# Shaping a nanobody against cardiac myosin-binding protein C

The target, a fibronectin type-III domain of human cardiac myosin-binding protein C: EPTHLAVEDVSDTTVSLKWRPPERVGAGGLDGYSVEYCPEGCSEWVAALQGLTEHTSILVKDLPTGARLLFRVRAHNMAGPGAPVTTTEPVTVQEI

The starting nanobody: EVQLVESGGGLVQAGGSLRLSCVASGIPISNRVLAWYRQPPGNERDWVATISRTSTYYADSVKGRFTVSRDNAKNTLYLQMNSLEPEDTATYYCWDFNNRIWGQGTLVTVSS

Here is the predicted structure of the unmutated complex.
Amino acid sequence: EPTHLAVEDVSDTTVSLKWRPPERVGAGGLDGYSVEYCPEGCSEWVAALQGLTEHTSILVKDLPTGARLLFRVRAHNMAGPGAPVTTTEPVTVQEI
Amino acid sequence: EVQLVESGGGLVQAGGSLRLSCVASGIPISNRVLAWYRQPPGNERDWVATISRTSTYYADSVKGRFTVSRDNAKNTLYLQMNSLEPEDTATYYCWDFNNRIWGQGTLVTVSS
């Protein structure tokens, strides 16, 4: 799984995340990362990004102001998605 | 094209009830994470309620008074509002977490 998932910045409608690549990458290398989010307390995750990103950061736009959200990131390789890393605390979509 | 359209707002006396509807087009609402938000006059938009495939969630200020539900056959999200208070006056919006889109809103005015 990816490591060091952190919220880099938050605005009234955006959340910026960054992470690091997994320590181990299986045969065939890394295809990219998927990013998902869900409201605090909800166990049903929805895509923050269509498809995969090669980058280890993302700006998630158009979020509802005041929402409390969890985010998770998975690395993908030819064998499929790996285990996610999840933000440990809900992120509030509100500029400080 | 994906659209959410709210309706059912209006003027209601304190203590009264109102049911809001949010009709989706271009997407099925089944298995989606959907929510109601409201924006009181001159204030920021606040979360009201969320419905997932398995569960419902409510802001503390509305627990026990409001109920969120969906009707997959009609592709409609509902918000049943009971025991309305003047502080519930706001424009109510539906929100789709999957597509990150808002409806246009429906105004609810609660008079004392």

The target site includes strand residues Y37, P39 and K61 and loops around G41–A48 and D62–P64. The nanobody meets it with its three binding loops (CDRs) and part of its framework. Numbering runs sequentially along each chain, without an antibody scheme.

Every structure and outcome here is a computed prediction, not a measurement. Each round edits the baseline, the best design so far, and is compared with it.

## Round 1: Y57→I and R100→H

Problem: What happens with isoleucine at CDR2 position 57 and histidine at CDR3 position 100?

Solution: The variant ranks worse and is dropped, with no reliable placement on the target. In the baseline, binder Y57 rests against target G41 and C42. Binder R100 touches target Y37 and D62 and hydrogen-bonds to the backbone of target A48 and K61. Histidine may be too short for those bonds, but either edit could be responsible.

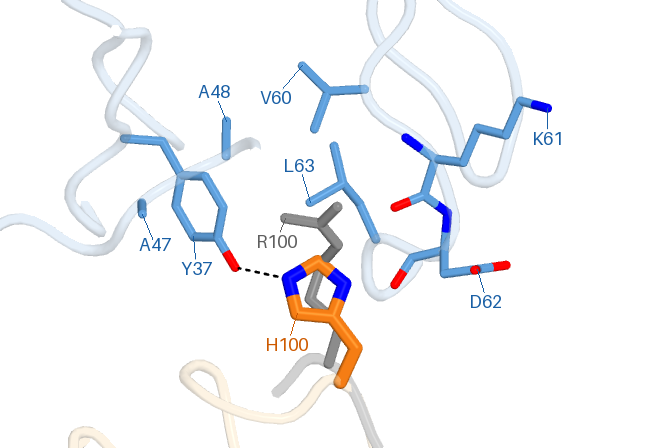
R100→H near target Y37, A48, K61 and D62, with the old side chain gray, the new one orange and target residues blue. Only one of the repeated predictions is pictured each time, with dashes for its possible hydrogen bonds; the text goes by what most predictions agree on, which may be fewer bonds.

## Round 2: R53→E and Y57→I

Problem: How does the same isoleucine fare alongside a charge reversal in CDR2?

Solution: This pair ranks better and becomes the baseline. Binder E53 gives up arginine's salt bridge to target E44 but keeps the backbone hydrogen bond and lies against that residue. Binder I57 touches only target G41.

Nearby, binder T54 gains hydrogen bonds to target S43 and E44, while binder V33 loses touch with target E44, and binder R100 with target Y37. The new bonds may outweigh these losses, though neither edit can be credited alone.

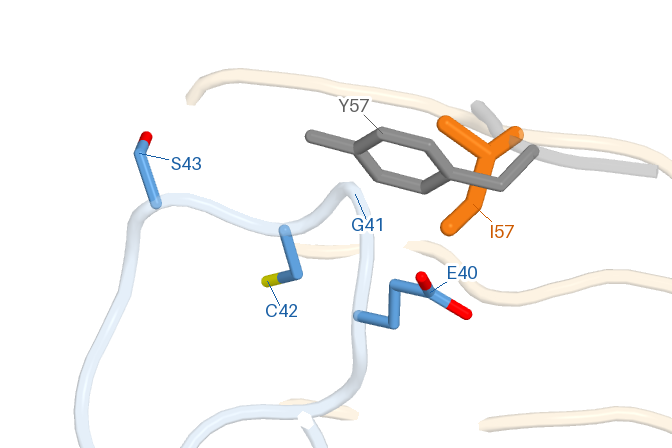
Y57→I beside target E40, G41, C42 and S43.

## Round 3: R32→D

Problem: Does reversing a charge in CDR1 matter?

Solution: The design ranks better, and D32 is carried forward. Neither residue has a lasting target contact, and the only new feature is that binder E53 sits close to the like-charged target E44. The contacts do not explain the gain.

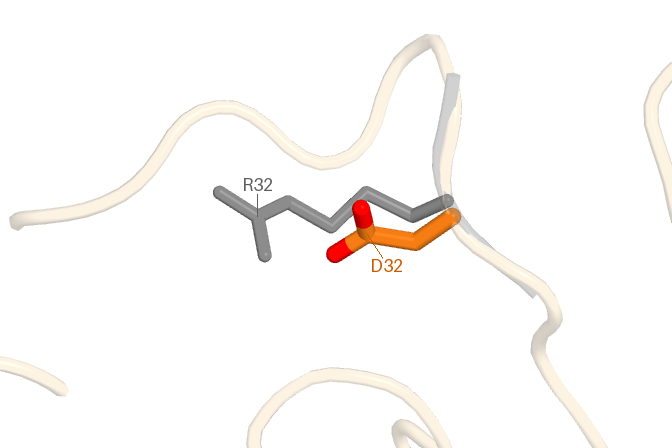
R32→D, with no target residue near enough to draw.

## Round 4: P28→I

Problem: What comes of exchanging a CDR1 proline for isoleucine?

Solution: The ranking is about the same, so P28 stays. Neither side chain engages the target steadily, which plausibly explains the indifference.

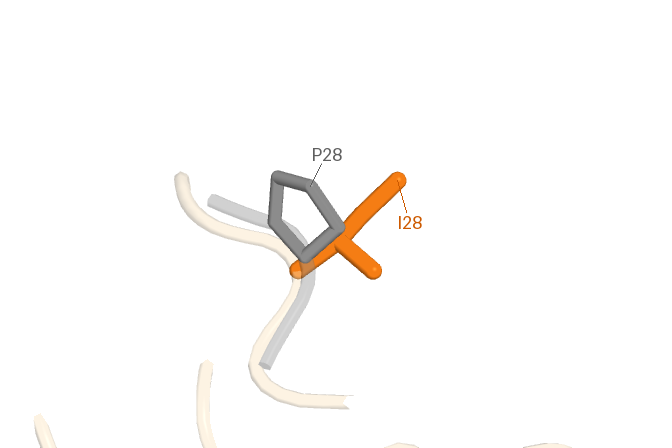
P28→I, with no target residue in drawing range.

## Round 5: E53→N and F97→P

Problem: What if CDR2 takes a neutral amide and CDR3 a proline?

Solution: The result ranks far worse and is discarded; its binding position is uncertain. Binder F97 had covered target Y37, P39 and P64 and made a backbone hydrogen bond to target Y37. Proline lacks both an aromatic ring and a backbone NH, so it is a plausible culprit, although the edit facing target E44 may contribute.

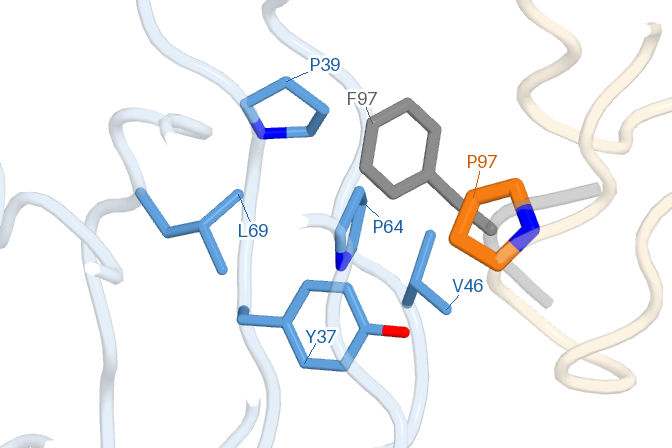
F97→P overlaid on the baseline pose, near target Y37, P39 and P64.

## Round 6: F97→Y and R100→D

Problem: How does CDR3 respond to an added hydroxyl and a reversed charge?

Solution: It ranks far worse, leaving the baseline intact. No dependable complex emerges. Tyrosine preserves the ring at binder position 97, whereas aspartate at 100 probably cannot replace arginine's bonds to the target backbone and may repel target D62. The pairing prevents a verdict on tyrosine.

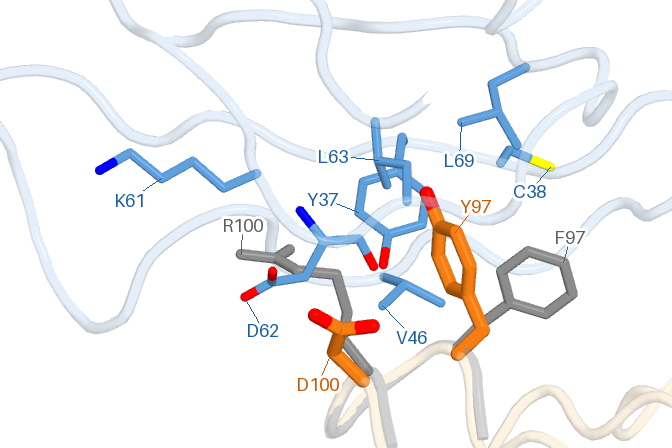
F97→Y and R100→D overlaid on the baseline pose, near target Y37, K61 and D62.

## Round 7: S52→R and F97→L

Problem: What follows from arginine in CDR2 and leucine in CDR3?

Solution: Together they rank far worse and are not kept. The nanobody has no clear docking position. Binder S52 had nestled against target E44, where arginine offers an opposite charge but may be too bulky. Leucine may also cover target Y37, P39 and P64 less well than phenylalanine.

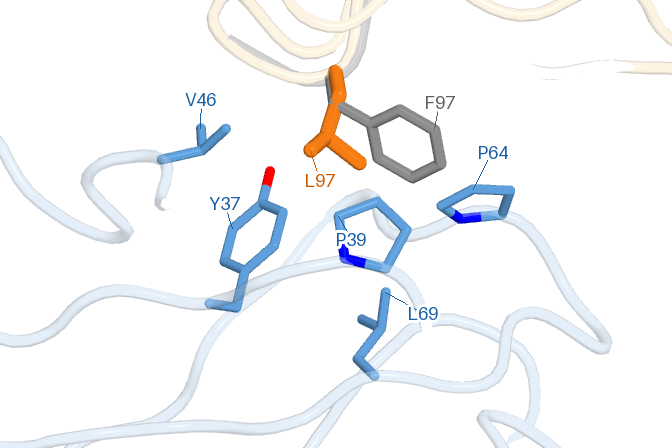
F97→L overlaid on the baseline pose, beside target Y37, P39 and P64.

## Round 8: R100→Y

Problem: What does tyrosine do in place of the CDR3 arginine?

Solution: The edit ranks far worse, so R100 remains. Binder Y100 hydrogen-bonds to target Y37 and contacts target Y37, D62 and L63, while binder T50 picks up target P39. However, the bonds to the backbone of target A48 and K61 disappear. Those bonds, perhaps with the positive charge, seem to matter more than extra packing.

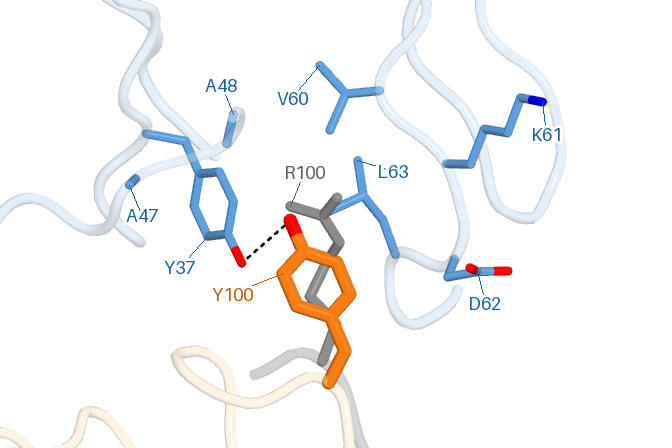
R100→Y among target Y37, A48, K61, D62 and L63.

## Round 9: N31→Y

Problem: Does an aromatic side chain in CDR1 change anything?

Solution: The variant ranks roughly level, and N31 is retained. Neither residue holds a contact with the target, so the ring apparently adds nothing to the interface.

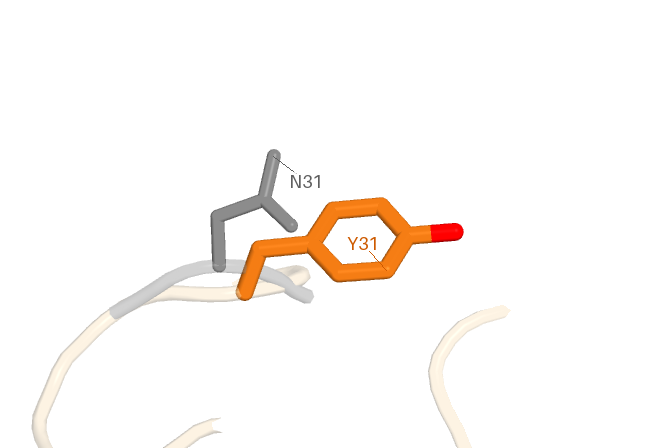
N31→Y, with no target residue close enough to show.

## Round 10: W95→R and F97→V

Problem: What happens when CDR3 trades its aromatic residues for arginine and valine?

Solution: The pair ranks far worse and is set aside, with no trustworthy binding arrangement. Binder W95 and F97 both lay against target P64. Proline packs well on aromatic faces, and these replacements offer none, though their separate effects are unknown.

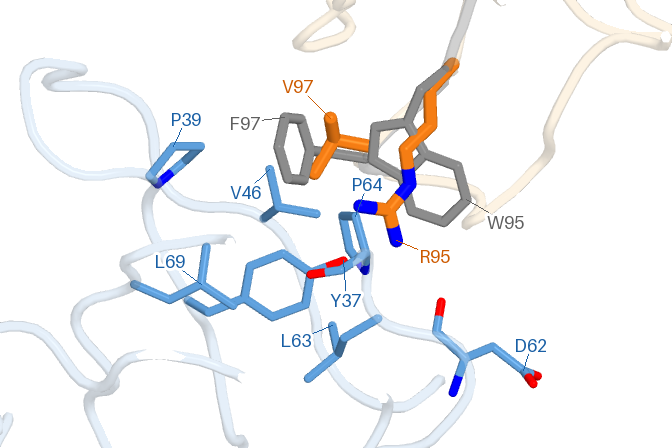
W95→R and F97→V overlaid on the baseline pose, around target Y37, P39 and P64.

## Round 11: T56→P and F97→W

Problem: What do proline in CDR2 and tryptophan in CDR3 bring?

Solution: The design ranks better, and both edits enter the baseline. Binder W97 keeps phenylalanine's packing and backbone hydrogen bond, and extends to target A67 and L69. Binder V33 regains target E44, and binder R100 gains a hydrogen bond to target Y37, while binder T54 loses its backbone bond to target E44.

Filling more of this nonpolar patch is a likely explanation. Binder position 56 has no steady contact before or after, but proline could help by stiffening the loop.

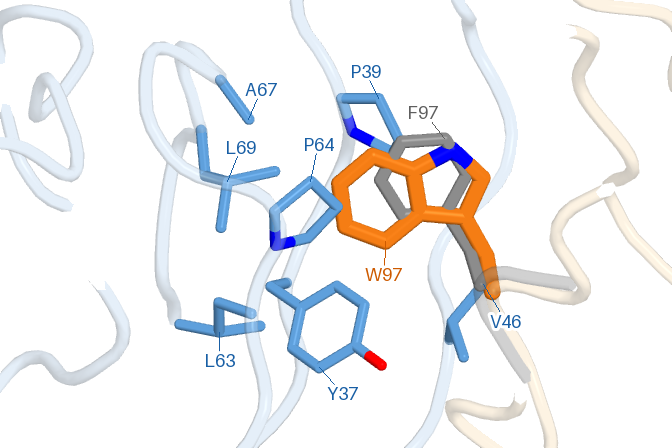
F97→W against target Y37, P39, P64, A67 and L69.

## Round 12: W95→H and N98→L

Problem: How do a smaller ring and a nonpolar side chain suit CDR3?

Solution: They rank far worse and are dropped. The model cannot place this variant with confidence. Histidine offers target P64 less surface than binder W95 did. Leucine might seem suited to target V46, which binder N98 touched, but it could disturb the loop's shape. Either may be at fault.

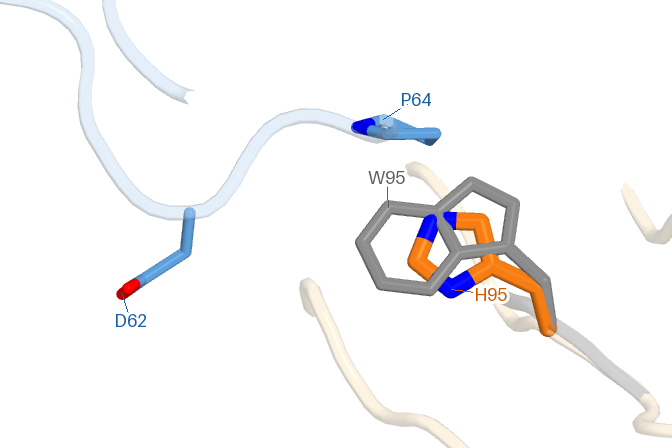
W95→H overlaid on the baseline pose, near target D62 and P64.

## Round 13: R100→E

Problem: What does glutamate alone do at CDR3 position 100?

Solution: It ranks far worse, and arginine stays. The predicted docking becomes unreliable. Binder R100 had bonded to target Y37 and the backbone of target A48 and K61. Glutamate cannot donate hydrogen bonds to backbone carbonyls and would bring negative charge near target D62, which probably explains the loss.

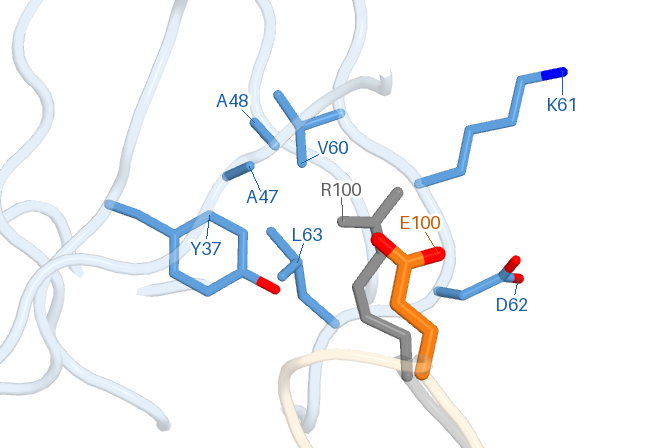
R100→E overlaid on the baseline pose, near target Y37, A48, K61 and D62.

## Round 14: S52→N and R100→F

Problem: What about asparagine in CDR2 with phenylalanine in CDR3?

Solution: This combination ranks far worse and is not adopted; no convincing pose results. Phenylalanine cannot make any of binder R100's side-chain hydrogen bonds. Asparagine at binder position 52 might also crowd target E44, but its effect is not isolated.

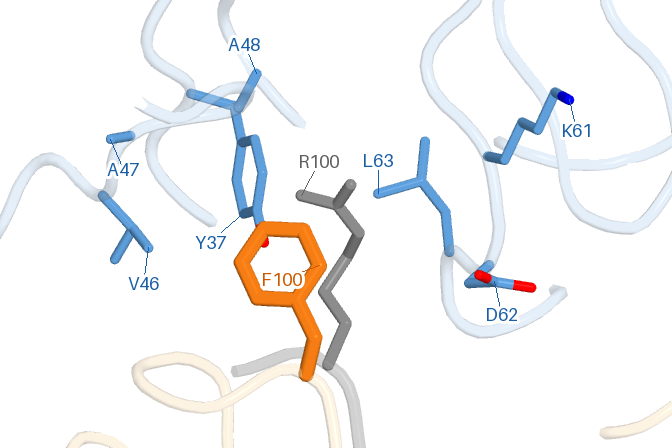
R100→F near target Y37, A48, K61 and D62.

## Round 15: N31→Y and N98→L

Problem: How do these CDR1 and CDR3 edits behave together?

Solution: The baseline holds, as the variant ranks far worse and lacks a credible placement. Binder N31 only grazes target E44, and tyrosine there made little difference on an earlier baseline. Suspicion therefore falls on replacing binder N98 beside target V46, an edit shared with round 12.

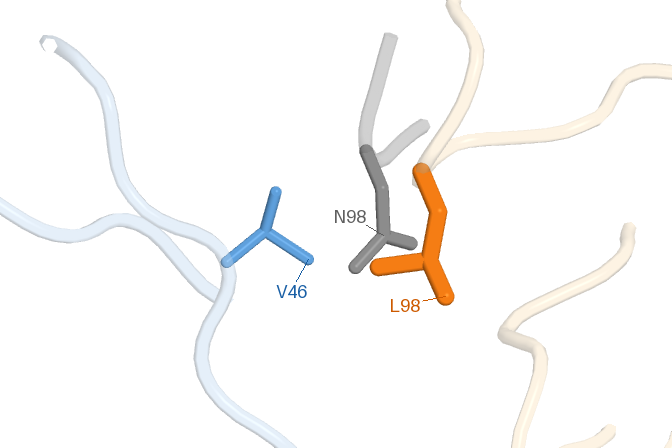
N98→L beside target V46.

## Round 16: R100→D

Problem: What is the effect of aspartate by itself at CDR3 position 100?

Solution: The design ranks far worse and is discarded, its position on the target unresolved. Short and acidic, aspartate seems unable to replace binder R100's bonds to target A48 and K61, or to suit target D62. This edit could account for round 6 as well.

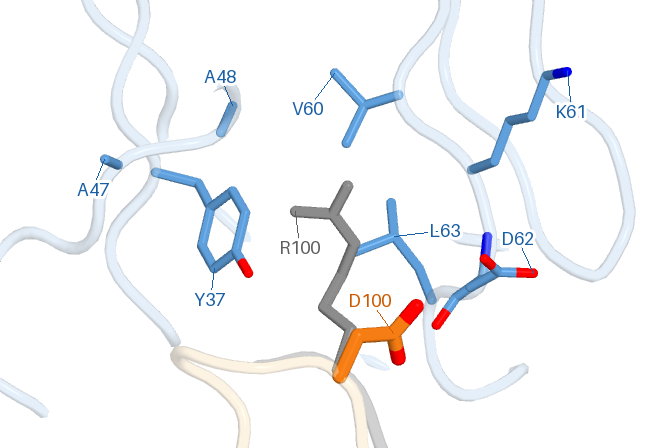
R100→D overlaid on the baseline pose, near target Y37, A48, K61 and D62.

## The resulting design

The best design overall comes from round 11 and carries R32→D, R53→E, T56→P, Y57→I and F97→W. It ranks far better than the start, with moderate confidence in its predicted interface.

Its sequence: EVQLVESGGGLVQAGGSLRLSCVASGIPISNDVLAWYRQPPGNERDWVATISETSPIYADSVKGRFTVSRDNAKNTLYLQMNSLEPEDTATYYCWDWNNRIWGQGTLVTVSS

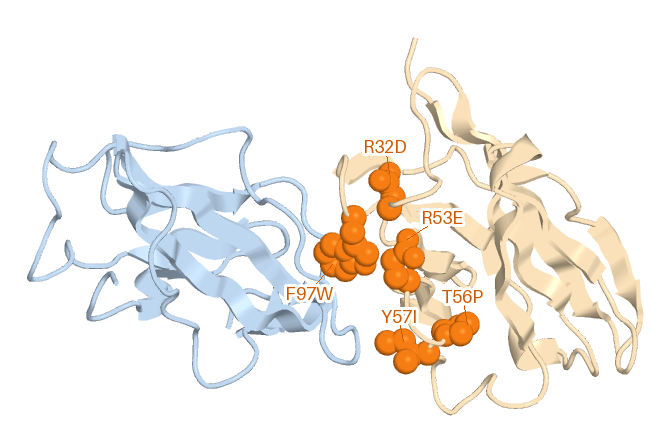
The whole final complex, with the target pale blue, the binder pale orange and side chains changed from the start as orange spheres.

## What this target wants

The predictions most clearly favor arginine at binder position 100, a long, positive hydrogen-bond donor reaching the backbone of target A48 and K61 beside D62. Every replacement ranks worse, alone or paired, so acids and rings are best avoided there.

They also favor a large aromatic at binder position 97, with tryptophan spanning target Y37, P39, P64, A67 and L69. Binder W95, W102 and framework Y37 add rings around target P64. Variants that shrink binder position 95 or 97 fare poorly, as do those that enlarge S52 or put leucine at 98, although all this evidence comes from paired edits.

In CDR2, the favored design keeps binder E53's backbone bond to target E44 and rests binder I57 on target G41; the salt bridge appears dispensable. In CDR1, the predictions prefer binder D32 for reasons the contacts do not reveal, and show no benefit from the larger side chains tried at 28 and 31.